Designing a nanobody against a TGS domain-containing protein from Anaerolineae

Target sequence: MRFLEVHLTLHGILRDYLPRPAKGKTTLTLPEGATIEDVCEQLKIKQTVSAAVGGVQVENNHVLQDGDEVQMFRMIGGG

Starting nanobody, numbered sequentially along the chain: DVQLQASGGGSVQAGGSLRLSCVASQNISKFNPMGWYRQVPGSQRERVALIFDDITDYAGSVEGRFTISRDNAKNSIYLQMNNLKPEDSAVYYCRAEDYLDYWGQGTQVTVSS

Modelled complex:
Amino acid sequence: MRFLEVHLTLHGILRDYLPRPAKGKTTLTLPEGATIEDVCEQLKIKQTVSAAVGGVQVENNHVLQDGDEVQMFRMIGGG
Amino acid sequence: DVQLQASGGGSVQAGGSLRLSCVASQNISKFNPMGWYRQVPGSQRERVALIFDDITDYAGSVEGRFTISRDNAKNSIYLQMNNLKPEDSAVYYCRAEDYLDYWGQGTQVTVSS
Repeated sequence: MRFLEVHLTLHGILRDYLPRPAKGKTTLTLPEGATIEDVCEQLKIKQTVSAAVGGVQVENNHVLQDGDEVQMFRMIGGG
Repeated sequence: DVQLQASGGGSVQAGGSLRLSCVASQNISKFNPMGWYRQVPGSQRERVALIFDDITDYAGSVEGRFTISRDNAKNSIYLQMNNLKPEDSAVYYCRAEDYLDYWGQGTQVTVSS
């Protein structure tokens, strides 16, 4: 199985899922074929998130590529 | 808090072997993954080998020649490098991931033709 690395930025209250020294940012290693949902699982984020890759909003089943710049936000209005 | 010490680099002739070691200052069972990266001056750091749970993964350029291993009892990972080529010359860094990235200082590998 191959692995990929993404450059993750968590915004707002999502920053609390990382230690304070991370300042909401980490390079995360995931199996090839990983999605935004898999990022949440690895970081134990159970709330619904909104995500962007390379500045473009994506769905949570979006398949990531090695080197992706991923930003995640708290989902507004969702339940 | 977490320190990684990479060692085992040196100069060898093409076709030779080296074994790199990376010793952590803490128990490594919590790190997932751990791995080896390399960098040639003026280039981006390149992923060479990872161990994630019990699964190993390699860059295509080293597959079949390099083997990563993990020894939790010695708080160490290793990189066995066989059939070395001049293009393997680089500074090699170990990395450990646990919500944060931890990096060693690096160890120089130089392969002469």

All structures and outcomes here are computed, with effects on binding inferred from how the modelled complexes score rather than from measurements.

What does I55V/R95W, in CDR2 and CDR3, do to the starting nanobody?

Result: The mutant scores far below the start and cannot be placed reliably on the target. Originally, I55 rests against target F3, while R95 forms a salt bridge with target E5 and hydrogen bonds to T29 and the T27 backbone. Valine shortens the first side chain and tryptophan removes the charge of the second; either could matter.

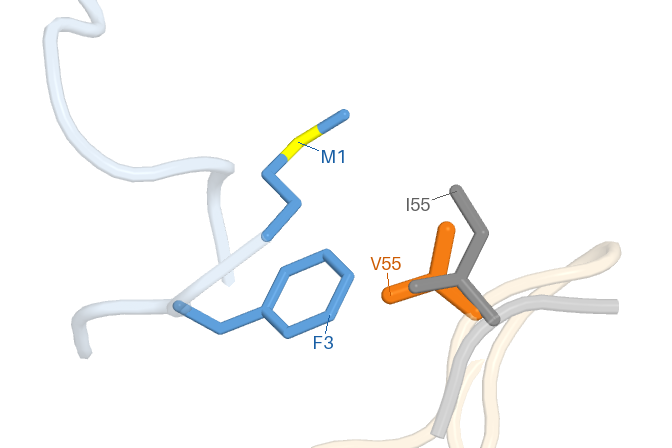
I55V near target M1 and F3, laid onto the earlier pose, with the old side chain gray, the new one orange and target residues blue. Dashes in these pictures mark polar contacts in a single prediction; the discussion ignores those that don't recur across predictions.

How does F52L/Y99N, in the same loops, compare with the start?

Result: A much weaker binder is expected, with no dependable binding mode. In the start, F52 lies against target F3 and T29, and Y99 against target P19 and L43. Both mutations replace an aromatic ring with something smaller, probably leaving hydrophobic surface uncovered.

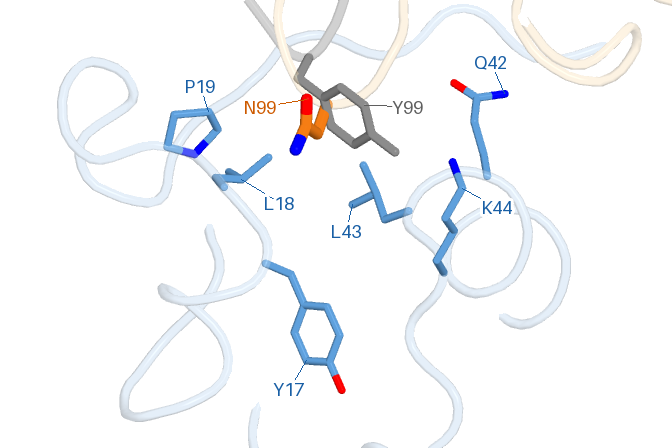
Y99N with target Y17, L18, P19, Q42, L43 and K44.

What about I55A/R95K?

Result: This mutant scores below the start, and its placement is uncertain. Alanine offers target F3 little surface. Lysine keeps the positive charge but lacks arginine's branched, flat tip, which can donate hydrogen bonds in several directions, so charge alone may not suffice.

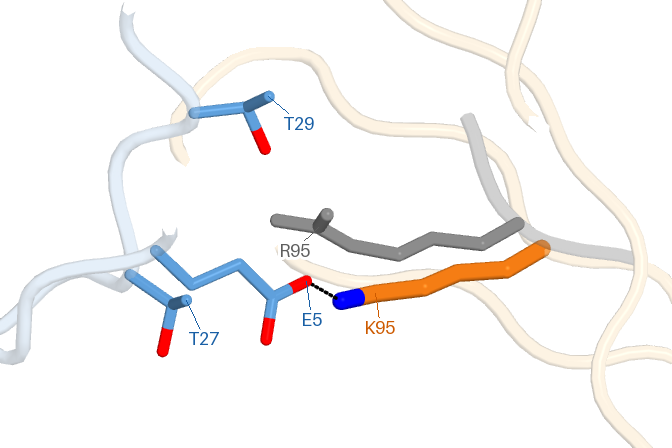
R95K with target E5, T27 and T29.

What happens with I55F/A59G, both in CDR2?

Result: It falls far below the start, and the model finds no convincing complex. A59 has no consistent contact with the target, though glycine could loosen the backbone there. Phenylalanine may be too bulky for the space I55 fills beside target F3.

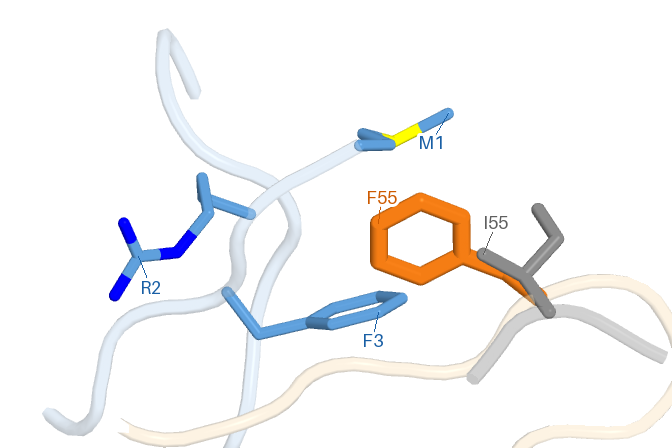
I55F, laid onto the earlier pose, with target M1, R2 and F3.

How does the nanobody respond to Y99F/D101P in CDR3?

Result: The mutant is expected to be a much stronger binder and becomes the best design so far, so both mutations carry forward. F99 keeps the backbone hydrogen bond to target T26 and the contact with L43, and trades P19 for L18. Dropping the hydroxyl plausibly suits these leucines, while P101, which only grazes target T26 and T27, may stiffen the loop. Their shares cannot be separated.

Elsewhere, binder F52 reaches target P31, and binder E97 settles against T29 and hydrogen bonds to Q42. The gain comes despite losses, including the R95 salt bridge to target E5 and the D57 hydrogen bond to the target F3 backbone.

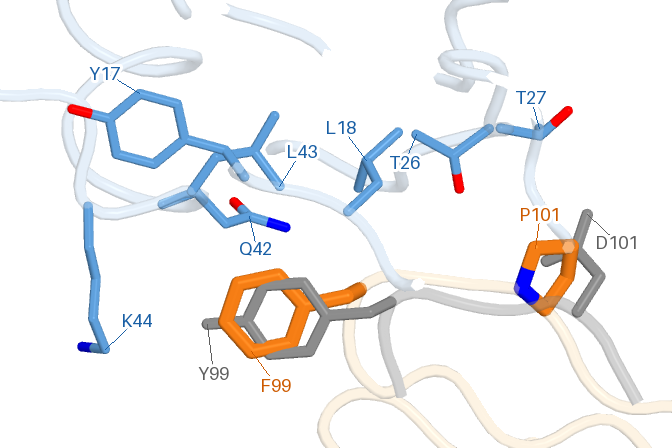
Y99F/D101P with target Y17, L18, T26, T27 and Q42 through K44.

On this new background, what does E97N/L100D do in CDR3?

Result: It scores far below the best design so far, and the nanobody shifts on the target. E97 lies along target L28 and T29 and hydrogen bonds to T29 and Q42, whereas the shorter asparagine holds no lasting contact. L100 touches target P19, A22 and T26, but aspartate keeps only P19. Binder N32 and F52 pick up target Q42, evidently without making up for these losses or for the broken hydrogen bond between binder Y37 and target E5.

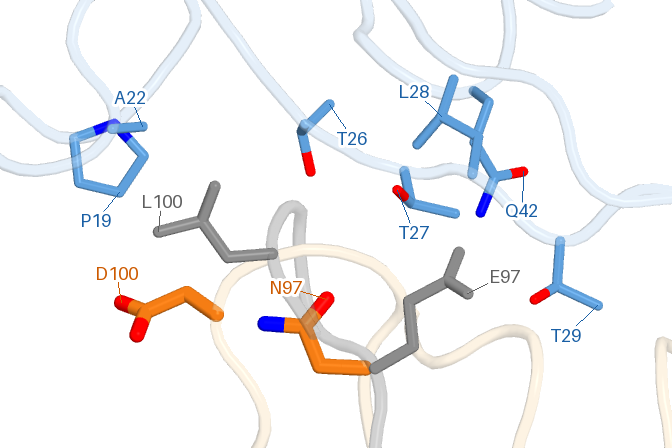
E97N/L100D with target P19, A22, T26 through T29 and Q42.

What follows from P33Y/F52L, in CDR1 and CDR2?

Result: Predicted binding is much weaker than for the best design so far, and no trustworthy complex emerges. P33 and F52 both meet target T29. Tyrosine adds bulk and removes proline's backbone constraint, while leucine may not span target F3, T29 and P31 as the ring does.

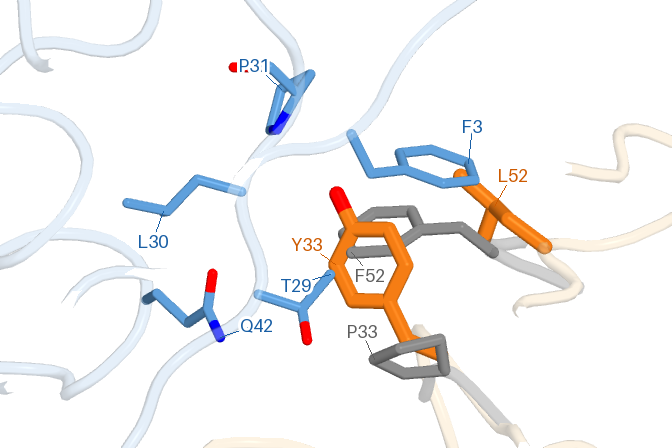
P33Y/F52L with target F3, T29, L30, P31 and Q42.

And if the mutations are P33L/L100F?

Result: The mutant lands far below the best design so far, with its docking unresolved. Both positions stay hydrophobic but grow. Shape may therefore matter, either where P33 meets target T29 or where L100 meets target P19, A22 and T26.

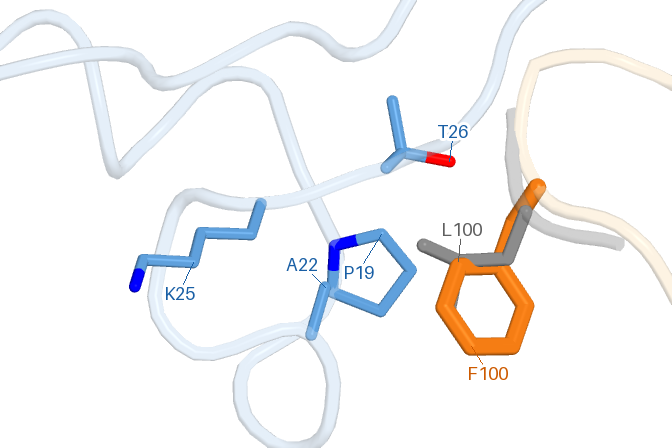
L100F with target P19, A22, K25 and T26.

How does F52Y/L100N fare?

Result: It is expected to be a far weaker binder than the best design so far, and its position is uncertain. Tyrosine adds a hydroxyl to the ring facing target F3, T29 and P31. Asparagine puts an amide against target P19 and A22, whose nonpolar side chains cannot replace the water it would lose.

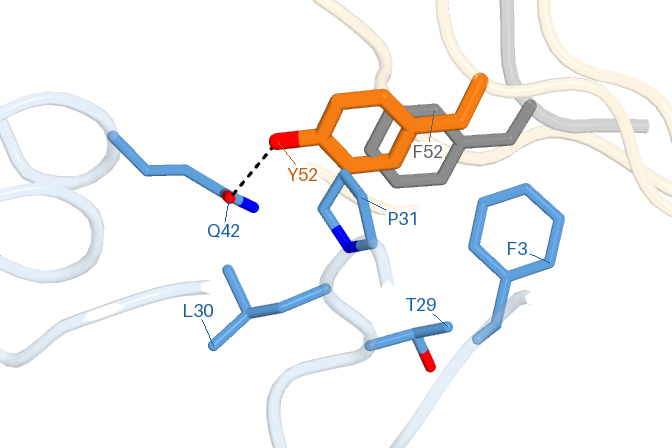
F52Y with target F3, T29, L30, P31 and Q42.

What is the effect of R95S/E97L in CDR3?

Result: The pair scores far below the best design so far, without a reliable pose. R95 and E97 both hydrogen bond to target T29, and E97 also to Q42. Serine is probably too short to stand in for arginine, and leucine's side chain cannot hydrogen bond at all.

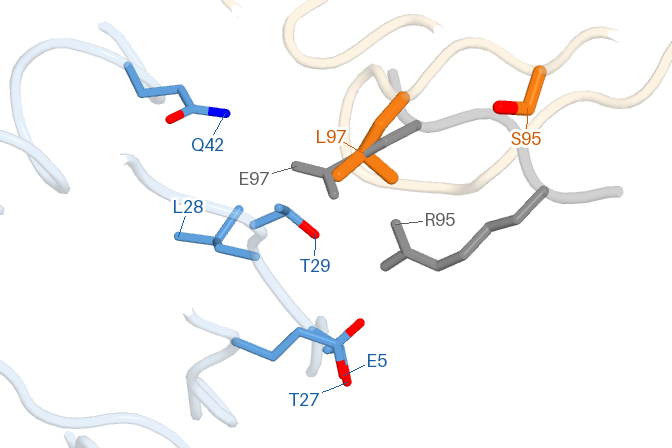
R95S/E97L with target E5, T27, L28, T29 and Q42.

Where does F52L/D57T, within CDR2, leave the design?

Result: It ends up far below the best design so far and fails to dock convincingly. D57 sits against target M1 and F3, and threonine changes both its shape and its charge. Every mutant containing F52L has done badly, which casts suspicion on leucine, though it has never appeared alone.

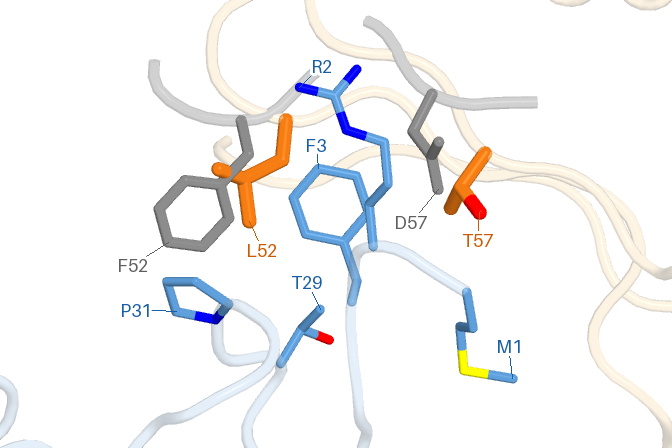
F52L/D57T with target M1, R2, F3, T29 and P31.

What about I55P/F99Y, which restores the original residue at 99?

Result: A much weaker binder than the best design so far is expected, with no clear binding mode. Tyrosine returns a hydroxyl to the ring beside target L18 and L43, but the start docks with that residue. Proline is thus the likelier problem, since it could bend CDR2 where I55 meets target F3.

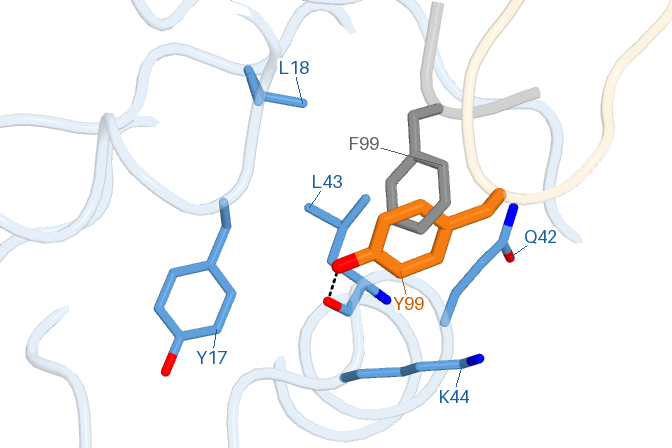
F99Y with target Y17, L18, Q42, L43 and K44.

What comes of F52W/L100I?

Result: This mutant scores far above the best design so far and takes its place, with both mutations retained. W52 meets the same target residues as phenylalanine, F3, T29 and P31, and its larger ring may cover them more fully. I100 keeps target P19 but gives up A22 and T26. Binder F99 gains target K44, while binder R47 loses a hydrogen bond to the target F3 backbone. These contacts do not readily explain so large a gain, and neither mutation can be credited alone.

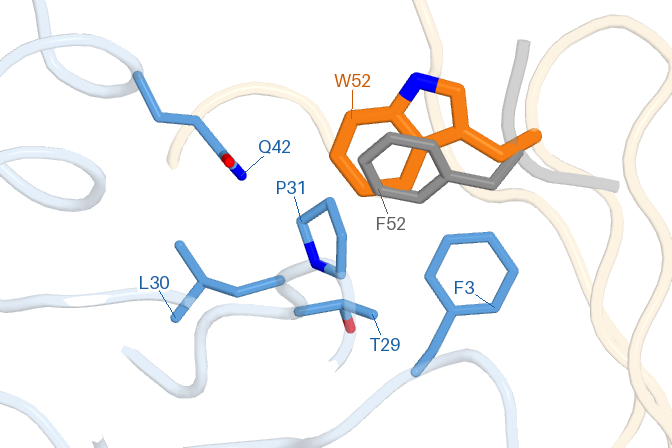
F52W with target F3, T29, L30, P31 and Q42.

Starting from there, what does W52Q/D57Q do?

Result: Binding is predicted to be much weaker. Q52 keeps target F3 but loses T29 and P31. In the best design so far, D57 hydrogen bonds to the backbone of target R2 and F3; glutamine keeps only the bond to F3 and loses contact with M1. Binder I55 also leaves target F3, suggesting a general loosening of CDR2.

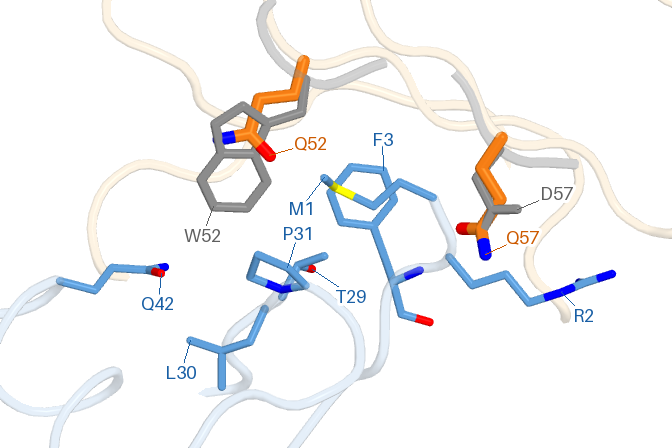
W52Q/D57Q with target M1, R2, F3, T29, L30, P31 and Q42.

How does P33Y/I55R compare?

Result: It scores far below the best design so far. Y33 reaches target F3 as well as T29, but binder W52 loses T29, perhaps crowded out. R55 gives up isoleucine's contacts with target R2 and F3 and only brushes M1 and P31. Binder F99 also loses target L18. The R95 salt bridge to target E5 returns without rescuing the design.

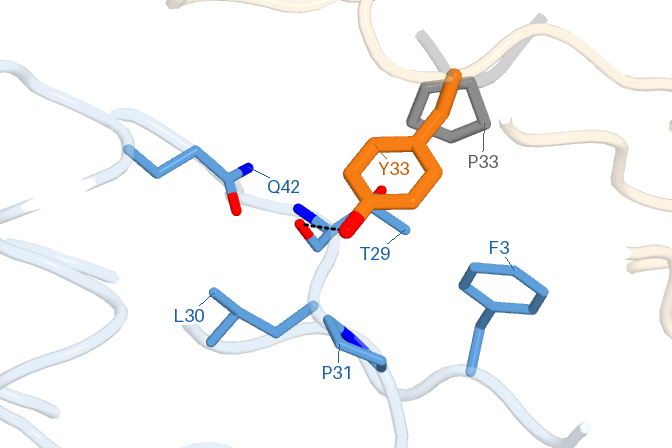
P33Y with target F3, T29, L30, P31 and Q42.

What happens with P33A/R95T?

Result: The mutant is expected to be far weaker than the best design so far and cannot be positioned with confidence. Alanine removes the proline ring beside target T29. Threonine probably cannot reach T29 and the T27 backbone, the target groups to which R95 hydrogen bonds.

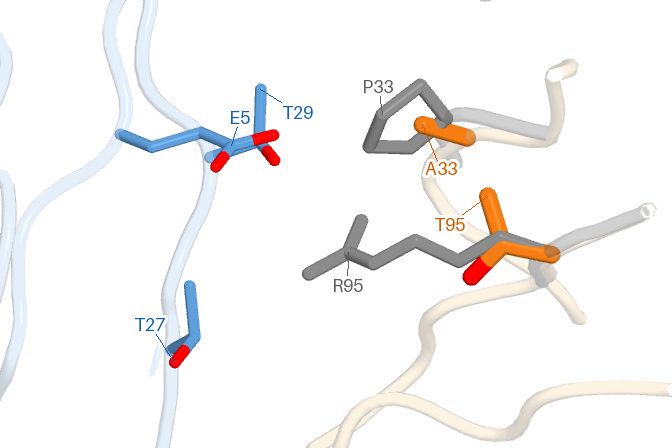
P33A/R95T, laid onto the earlier pose, with target E5, T27 and T29.

What does D57Q/F99E bring?

Result: It scores below the best design so far. E99 forms a salt bridge with target K44 and a backbone hydrogen bond to Q42, but abandons L18, L43 and the bond to T26. Q57 loses target M1 and R2, and binder R47 loses its salt bridge to target E5. The new charge pair apparently does not repay these losses.

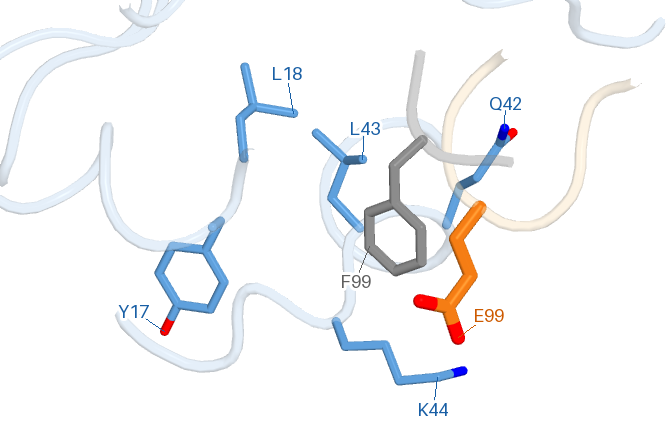
F99E with target Y17, L18, Q42, L43 and K44.

And P33G/L50Y, in CDR1 and CDR2?

Result: The prediction is a much weaker binder than the best design so far, with no settled pose. Glycine removes the side chain touching target T29 and makes the backbone more flexible. Tyrosine may overfill the space where L50 meets target F3.

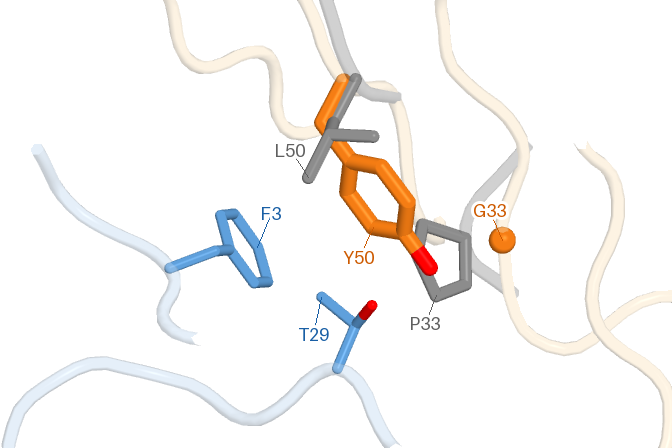
P33G/L50Y with target F3 and T29.

How does W52R/F99Y turn out?

Result: It scores about level with the best design so far, which stays in place. R52 keeps target F3 and P31 and hydrogen bonds to Q42 and the T29 backbone, so a long side chain with a flat, polar tip seems able to replace the ring. Y99 holds target L18, L43 and the backbone bond to T26, losing K44. Both mutations may be tolerated, or their effects may cancel.

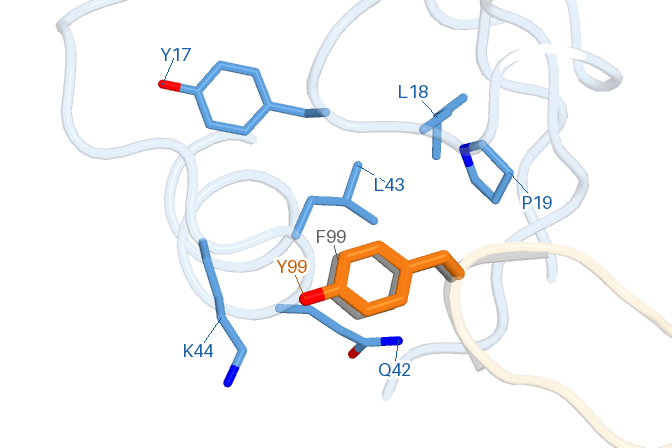
F99Y with target Y17, L18, P19, Q42, L43 and K44.

The best design overall carries F52W/Y99F/L100I/D101P, scores far above the start and has a confidently predicted interface.

Final sequence: DVQLQASGGGSVQAGGSLRLSCVASQNISKFNPMGWYRQVPGSQRERVALIWDDITDYAGSVEGRFTISRDNAKNSIYLQMNNLKPEDSAVYYCRAEDFIPYWGQGTQVTVSS

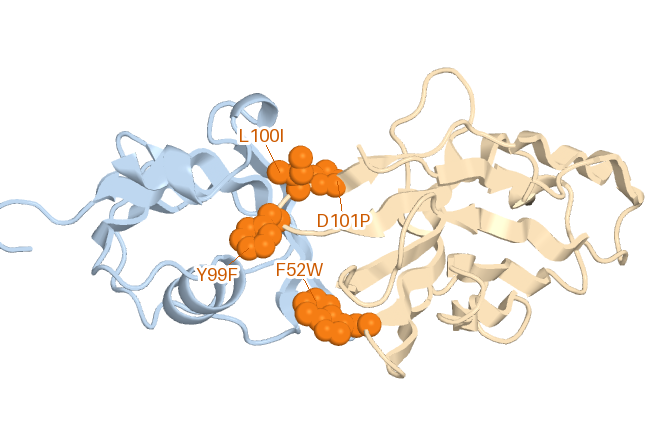
The whole final complex, with the target pale blue, the binder pale orange and side chains that differ from the start as orange spheres.

What, then, does this target want from a binder? Every mutant changes a pair of residues, so preferences at single positions are inferences. Around target F3, the predictions favor aliphatic L50 and I55, with D57 hydrogen bonding to the backbone of target R2 and F3. Position 52 appears to need a large side chain reaching target F3, T29 and P31: tryptophan is in the best design, and arginine is a plausible alternative.

At target T29, the predictions favor compact P33 and the long hydrogen-bonding side chains of R95 and E97. Framework Y37 and R47 supply polar partners for target E5, and R47 also pairs with target D66. In CDR3, the favored arrangement is an aromatic ring at 99 against target L18 and L43, leucine or isoleucine at 100 against target P19, and proline at 101, which contributes little direct contact.

The predictions argue against replacing P33, I55, D57, R95 or E97, since every mutant that does so scores lower. They also disfavor leucine or glutamine at 52, small polar or acidic residues at 99 and 100, extra bulk at 50 or 100, and giving up hydrophobic contact to gain a salt bridge.